A tyrosine sits on a strand of this nucleotidyltransferase, flanked by hydrophobic side chains and offering both an aromatic ring to lean on and a hydroxyl to bond with. The starting design, an 86-residue minibinder, laid its long helix across that tyrosine. Structures were modelled rather than measured, and computation also decided whether each change helped binding, hurt it or left it alone.

Target sequence: MVKHKGFIAGGCFKNILSGERVKDIDVFFENEVDFLEAVDLFNSDDLVKEGWKFKYRNEKVCAFQKEGEKTWIELIQSEFGTPEEILRSFDFTVAKMAYFKKEVESEGRSKVEYTILHHPNFFEHLHMKRLVIDENIPFPISTWERTYRYAKYGYKMCRETKKKLLDAIRNTTPSENDLSMYNVGGWD

Starting binder: MRRPKLRVRFRISEDGSFTLINVTVDDDDDDDDDDDDGNEFEIEVSDDVADPFESDDIAALIDTFEVVKEVLKFFYKLHLLYLAKN

A model of the two together, with the target as the first chain:
Amino acid sequence: MVKHKGFIAGGCFKNILSGERVKDIDVFFENEVDFLEAVDLFNSDDLVKEGWKFKYRNEKVCAFQKEGEKTWIELIQSEFGTPEEILRSFDFTVAKMAYFKKEVESEGRSKVEYTILHHPNFFEHLHMKRLVIDENIPFPISTWERTYRYAKYGYKMCRETKKKLLDAIRNTTPSENDLSMYNVGGWD
Amino acid sequence: MRRPKLRVRFRISEDGSFTLINVTVDDDDDDDDDDDDGNEFEIEVSDDVADPFESDDIAALIDTFEVVKEVLKFFYKLHLLYLAKN
Repeated sequence: MVKHKGFIAGGCFKNILSGERVKDIDVFFENEVDFLEAVDLFNSDDLVKEGWKFKYRNEKVCAFQKEGEKTWIELIQSEFGTPEEILRSFDFTVAKMAYFKKEVESEGRSKVEYTILHHPNFFEHLHMKRLVIDENIPFPISTWERTYRYAKYGYKMCRETKKKLLDAIRNTTPSENDLSMYNVGGWD
Repeated sequence: MRRPKLRVRFRISEDGSFTLINVTVDDDDDDDDDDDDGNEFEIEVSDDVADPFESDDIAALIDTFEVVKEVLKFFYKLHLLYLAKN
């Protein structure tokens, strides 16, 4: 039975592998109960004594930072699911990596396995600095905004991704769009 | 004093791509489930970090992630070398 219920996923992996600064580490959860337990943990006396400080909270995230460290830990509550489900919801293949811990119960001992799950083309597209979307685009405006951020790192969309994104934007109904839908998107 | 070592298992596909299968902590309990199908590889990484298994909460996941960063950099270099050979 898995004891740890949070997992790391998203754009921090491309930053690590490209030698770029990691500003945030995003932690996802399978459900809201696991998220709330993690928030309680980071607010606990023990972790506060270890230097963990609450930073901010909104409807999407609850963020903490350990004293003396630049990188923030963001506990994500805007989306819940298994690592597979969360990665499937991401837009760019270079964002599709997750790191999580499995604990296998056995008679008389405990064995912990750490697993990295990634898109089959993650490393190839990272090396080529190629933006590829091979699934649906549920939030086309957010994905469009993210292309500009990725362009700063030298990434370029392939032709098929450009077409897919343009088609998705064209099929958006602007008069019925909520700005909150505009800001819900992939994680980097 | 004894430090845990990390065992990193990964698979190389016929087209030269890599898939990381898992990372395990070597604590002297041998897992004899050797799935040696010729495409899986294993390395051992020594590390200066604290035992990643002293805590089973999310904070422990973050601590072990610092070790995994070095493993990922190594794995990426292997992928680049494999692509260059083709």

The tyrosine is the target's Y99. The binder's helix began near target F42, crossed Y99 and F13, and ended by F123 and H127. Each step below changed the binder and was compared with the running best, initially the starting design.

The first step changed D to S at position 57 and H to F at position 79, at opposite ends of the helix. Predicted binding was about the same. S57 gave up the aspartate's contact with target L41, while F79 kept target F123 and added E124. Neither change was retained.

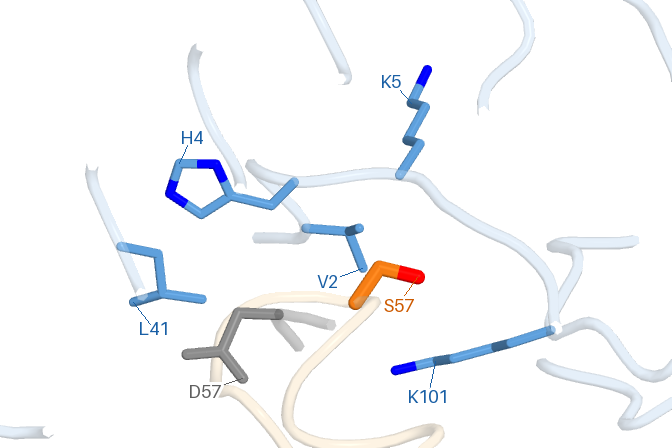
D to S at position 57 near target H4, L41 and K101, with the old side chain gray, the new one orange and target residues blue. Throughout, dashed lines are the polar contacts of just the one model drawn; only those that persist from model to model count as bonds in the text.

Next came D to E at position 29, L to M at position 61 and L to K at position 72. The variant was a far poorer predicted binder, with no reliable pose. Loop residue D29 had made no steady contact, but L61 had rested on target Y99 and F100, and L72 on F13, M97 and I116. A charge in that last, greasy patch is a plausible culprit.

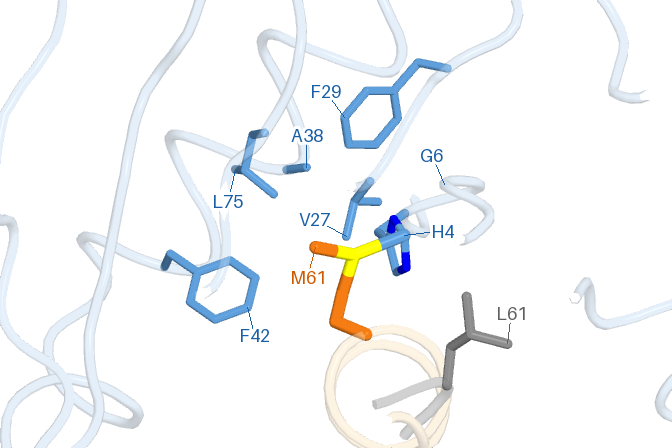
L to M at position 61, with target V27, F29, A38 and F42.

Changing F to V at position 18, L to E at position 20 and I to S at position 58 was predicted to impair binding. The complex could not be modelled confidently. Loop residue L20 had touched target I116, and I58 had nestled against V27, A38 and F42, where a small polar serine would probably be a poor substitute.

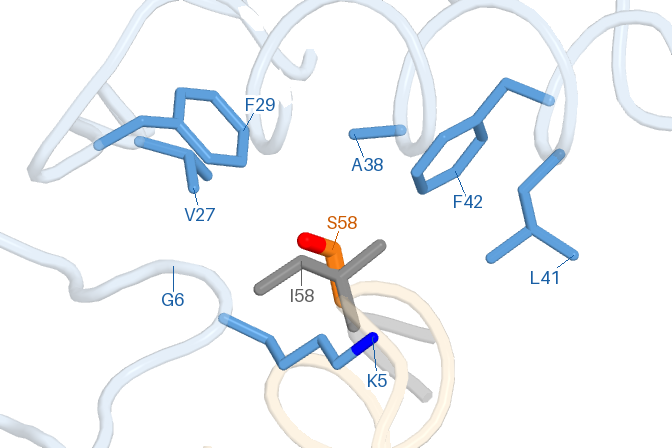
I to S at position 58, with target V27, F29, A38 and F42.

D to E at position 56 with T to I at position 64 scored below the running best and left the pose uncertain. Loop residue D56 had formed a salt bridge with target K3. On the helix, T64 had hydrogen-bonded to target Y99, which an isoleucine side chain cannot do.

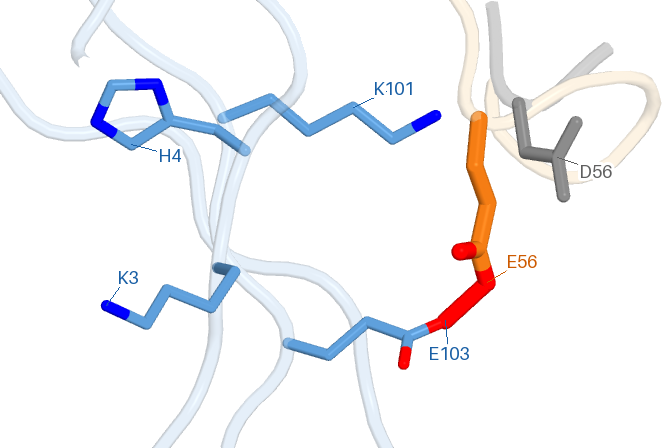
D to E at position 56, with target K3, K101 and E103.

P to S at position 4 and F to M at position 65 gave a predicted gain, and both were kept. Position 4, on the binder's first strand, made no steady contact either way. Mid-helix, M65 held target I8, F13 and Y99 but released I16 and I25, while binder A59 reached target F42. Flexible methionine may have let the helix settle differently, though the changes were not tested separately.

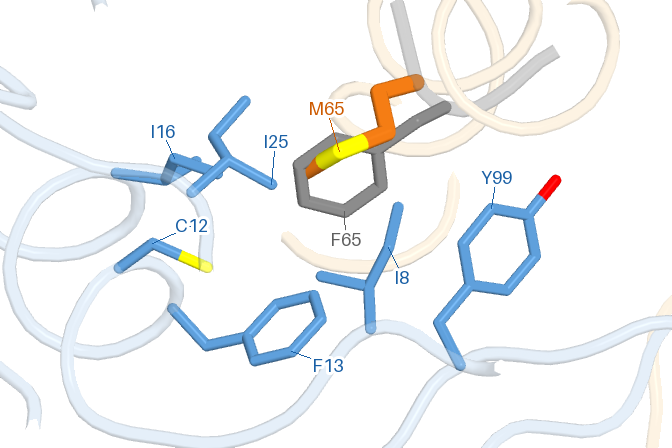
F to M at position 65, with target I8, F13, I16 and Y99.

The following step combined D to P at position 32, D to S at position 56 and H to F at position 79. The result was a predicted loss, without a dependable pose. D32 had made no steady contact, D56 now only grazed target K101, and H79 had leaned on F123, so the contacts offered little explanation.

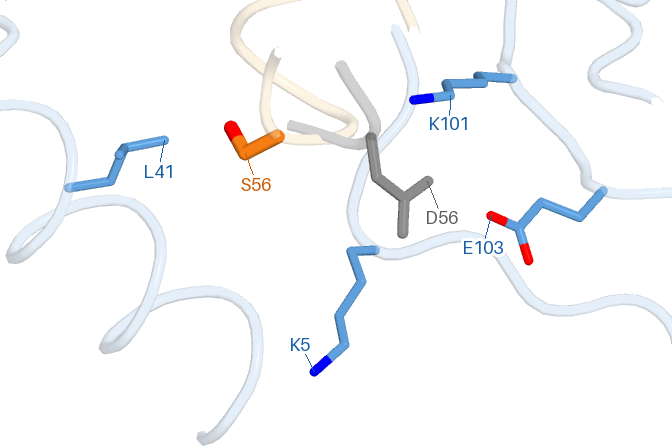
D to S at position 56, with target K5, L41 and K101.

L to I at position 20, Y to H at position 76 and L to A at position 80 scored far below the running best. No trustworthy pose emerged. Y76 had spanned target L17, F123, L126 and H127, hydrogen-bonding to the H127 backbone, and L80 had also touched H127. Shrinking both probably weakened this end of the helix's grip.

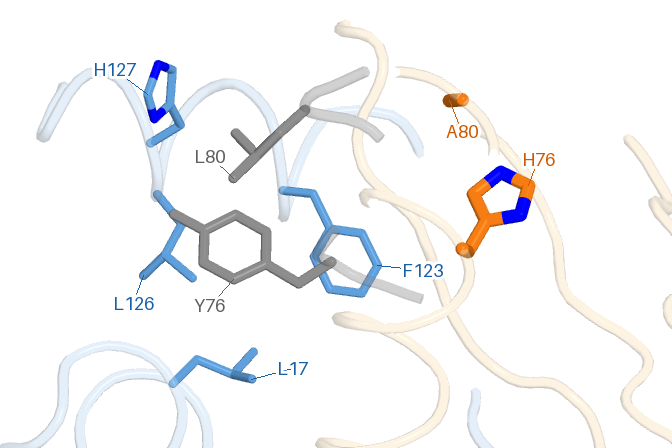
Y to H at position 76 and L to A at position 80, laid onto the earlier pose, with target L17, F123, L126 and H127.

D to Y at position 30, D to T at position 56 and M to V at position 65 brought a large predicted loss and no convincing pose. The two loop aspartates had made little or no contact. Valine, shorter than methionine or phenylalanine and less comfortable in helices, may have failed to reach target I8, F13 and Y99.

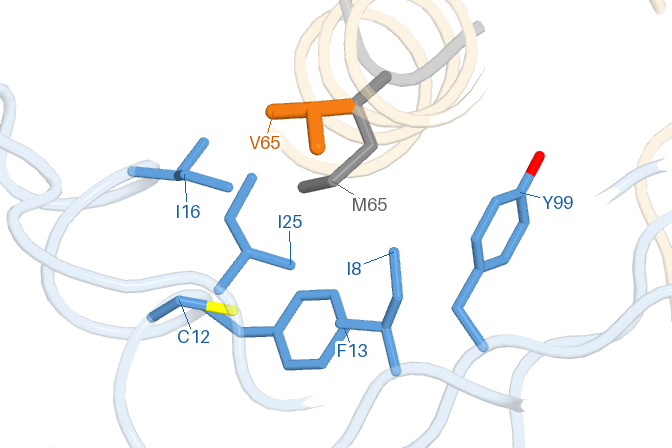
M to V at position 65, with target I8, F13 and Y99.

D to S at position 56, A to I at position 59 and H to F at position 79 made a better predicted binder, the new running best. Early in the helix, I59 covered target L41 as well as F42. F79 added target E124, and binder D57 formed a salt bridge with K101. The same serine and phenylalanine had accompanied the proline at position 32 in a loss, suggesting that the proline hurt, the isoleucine's extra hydrophobic surface helped, or both.

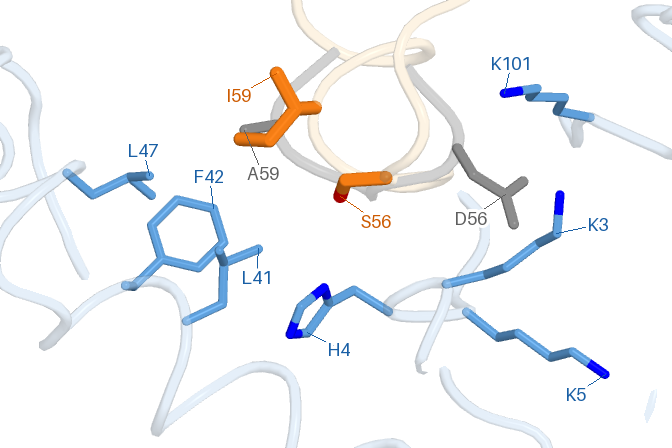
A to I at position 59 and D to S at position 56, with target H4, L41, F42 and K101.

D to E at position 57 and Y to W at position 76 were predicted to impair binding greatly. E57 still touched target K101 but lost the salt bridge. W76 met the same four target residues as the tyrosine, yet the pose shifted, bringing binder R7 near the like-charged target K111. Either larger side chain may have nudged the binder out of place.

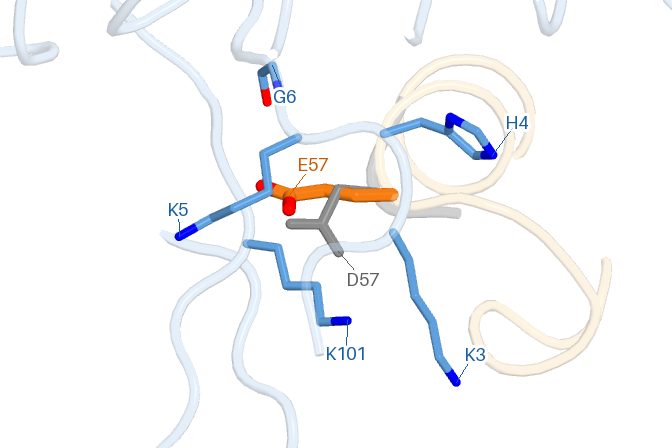
D to E at position 57, with target K3, K5 and K101.

F to N at position 18 with L to E at position 83 yielded a poorer predicted binder. Loop residue F18 had by now come to rest on target F123, whereas N18 touched L117 instead. Near the helix's end, E83 lost the leucine's light touch on target H127. Giving up the aromatic contact may have been the greater cost.

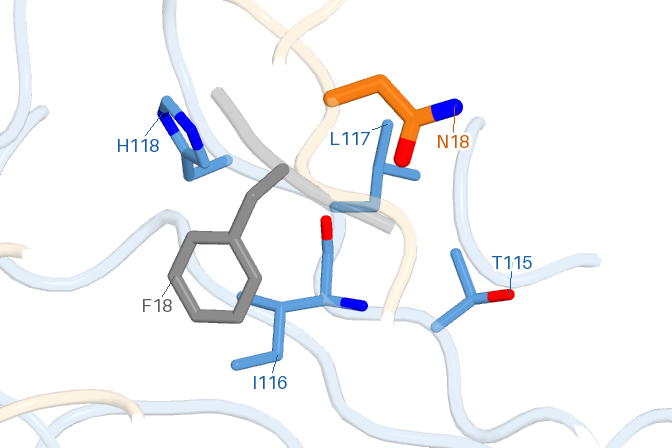
F to N at position 18, with the old binder laid onto the new pose, near target I116, L117 and H118.

Then came F to I at position 18, N to H at position 22 and L to F at position 61. The predicted loss was large, and the binder could not be placed with confidence. N22 had merely brushed target V112, but L61 had been surrounded by F7, I8, Y99, F100 and Y114, perhaps leaving too little room for a ring.

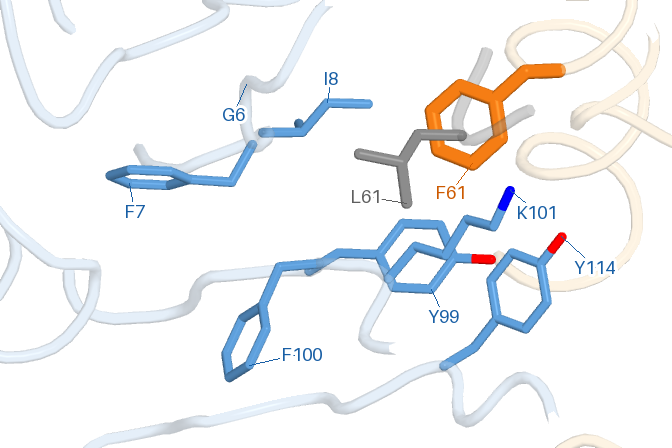
L to F at position 61, laid onto the earlier pose, with target I8, Y99, F100 and Y114.

I to R at position 12, F to A at position 18 and I to L at position 58 scored below the running best. Neither R12 nor A18 made steady contact, and the pose moved. L58 kept its backbone hydrogen bond to target H4 and still touched V27, but lost F29, A38 and F42, hinting that isoleucine's shape mattered as well as its greasiness.

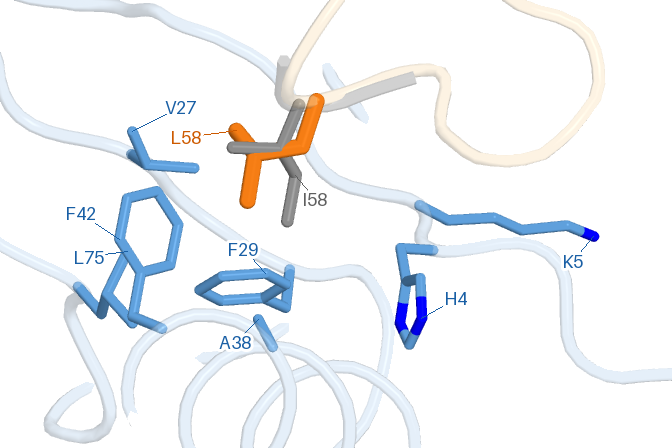
I to L at position 58, with target V27, F29, A38 and F42.

R to F at position 3 and L to G at position 20 were predicted to improve binding, and both were carried forward. R3 had made no steady contact, whereas F3 lay among target E84, L87, R88, K96, L117, H118 and H119. Binder S4 gained a backbone hydrogen bond to H118. G20 lost target I116, so the newly seated ring seems the likelier source of the gain.

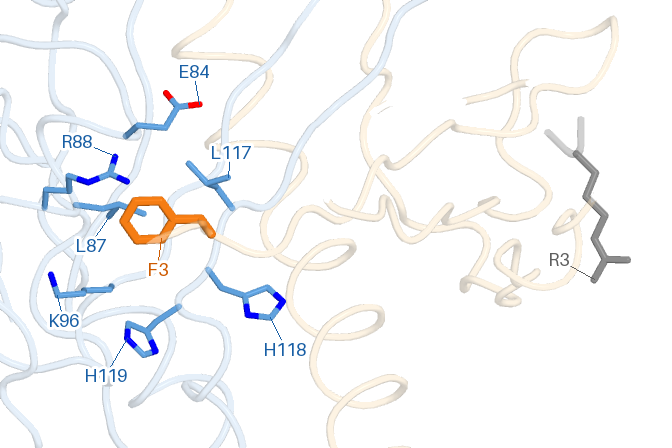
R to F at position 3, with the old binder laid onto the new pose, among target L87, R88, L117 and H119.

L to K at position 6 and F to P at position 79 produced a much poorer predicted binder with no credible pose. L6 had paired its backbone with target I116 and lain against I116 and H118, while F79 had covered F123, E124 and H127. Lysine would bring charge to a hydrophobic contact, and proline would be expected to disrupt the helix.

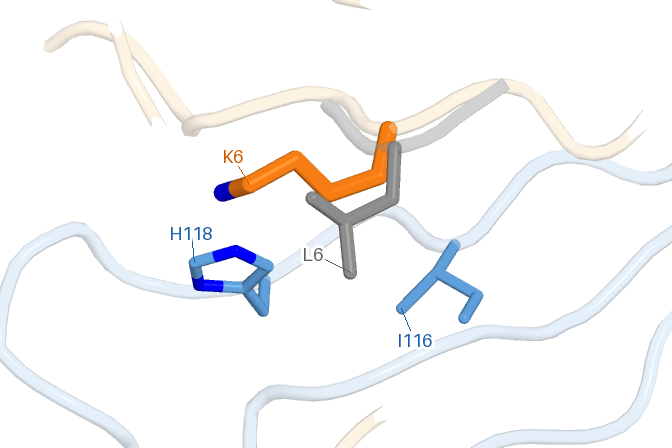
L to K at position 6, with target I116 and H118.

L to M at position 6 and I to M at position 62 scored about level with the running best and were dropped. M6 kept the leucine's contacts and added target F123. On the helix, M62 added target F42 and W52 to I73. Touching more residues brought no clear predicted benefit.

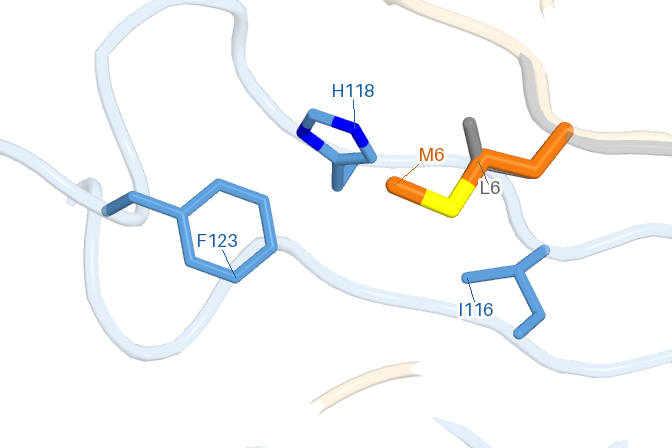
L to M at position 6, with target I116, H118 and F123.

R to F at position 2 with F to I at position 79 was predicted to impair binding severely, leaving the pose unresolved. R2 had only skimmed target P120. Isoleucine lacks the flat ring that both histidine and phenylalanine had offered target F123, which may explain some of the loss.

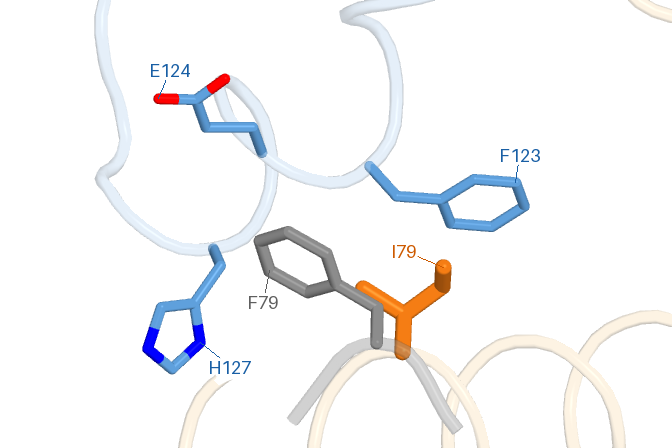
F to I at position 79, with target F123, E124 and H127.

S to V at position 4, V to W at position 8 and L to V at position 61 scored above the running best and were kept. V4 added target P120. W8 preserved the strand's backbone bond to target Y114 and extended onto Y99 and I116. The smaller V61 retained target I8, Y99 and F100 but released Y114, F7 and K101. Valine may have made room for the tryptophan, though no variant isolated either.

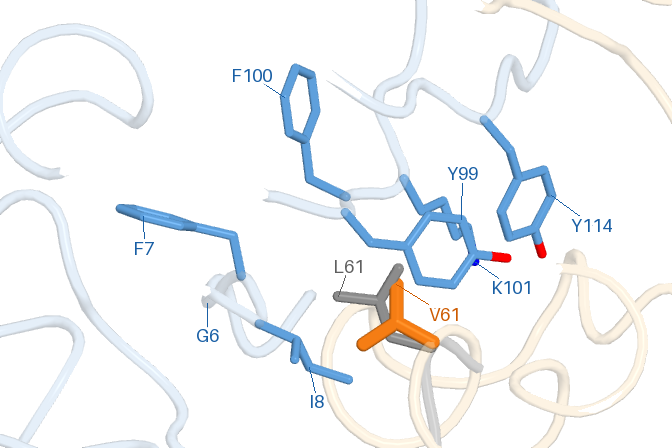
L to V at position 61, with target I8, Y99, F100 and Y114.

That design was the overall best, a far better predicted binder than the start, with a confidently modelled interface.

Final binder: MRFVKLRWRFRISEDGSFTGINVTVDDDDDDDDDDDDGNEFEIEVSDDVADPFESSDIIAVIDTMEVVKEVLKFFYKLFLLYLAKN

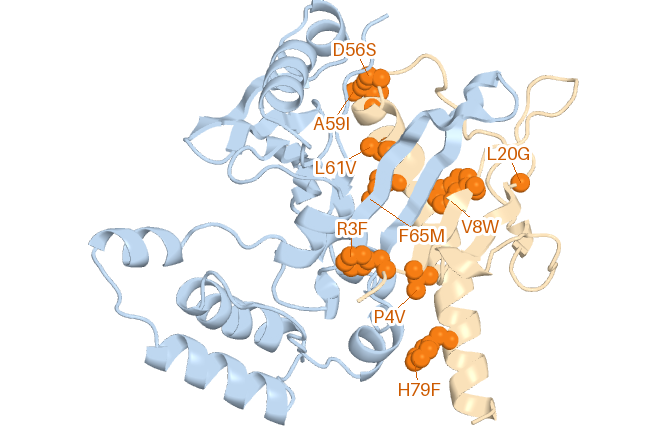
The final complex, with the target pale blue, the binder pale orange and side chains that differ from the start as orange spheres.

For this target, the predictions favored a hydrophobic helix face beside a strand that pairs with target Y114, I116 and H118. On and just before that strand, the favored design had phenylalanine at position 3, valine at position 4, leucine at position 6 (methionine appeared tolerable) and tryptophan at position 8, reaching target Y99.

Along the helix, they favored isoleucines at positions 58 and 59 against target F42, a compact aliphatic residue at position 61, methionine at position 65 and leucine at position 72 by target F13, and tyrosine and phenylalanine at positions 76 and 79 against target F123. Binder D57 and T64 supplied polar links to target K101 and Y99.

Most changes were tested in groups, so the warnings are tentative. The predictions argued against lysine at position 6 or 72, proline within the helix, a ring at position 61, shrinking position 65 to valine, and replacing I58 or Y76, even with close relatives.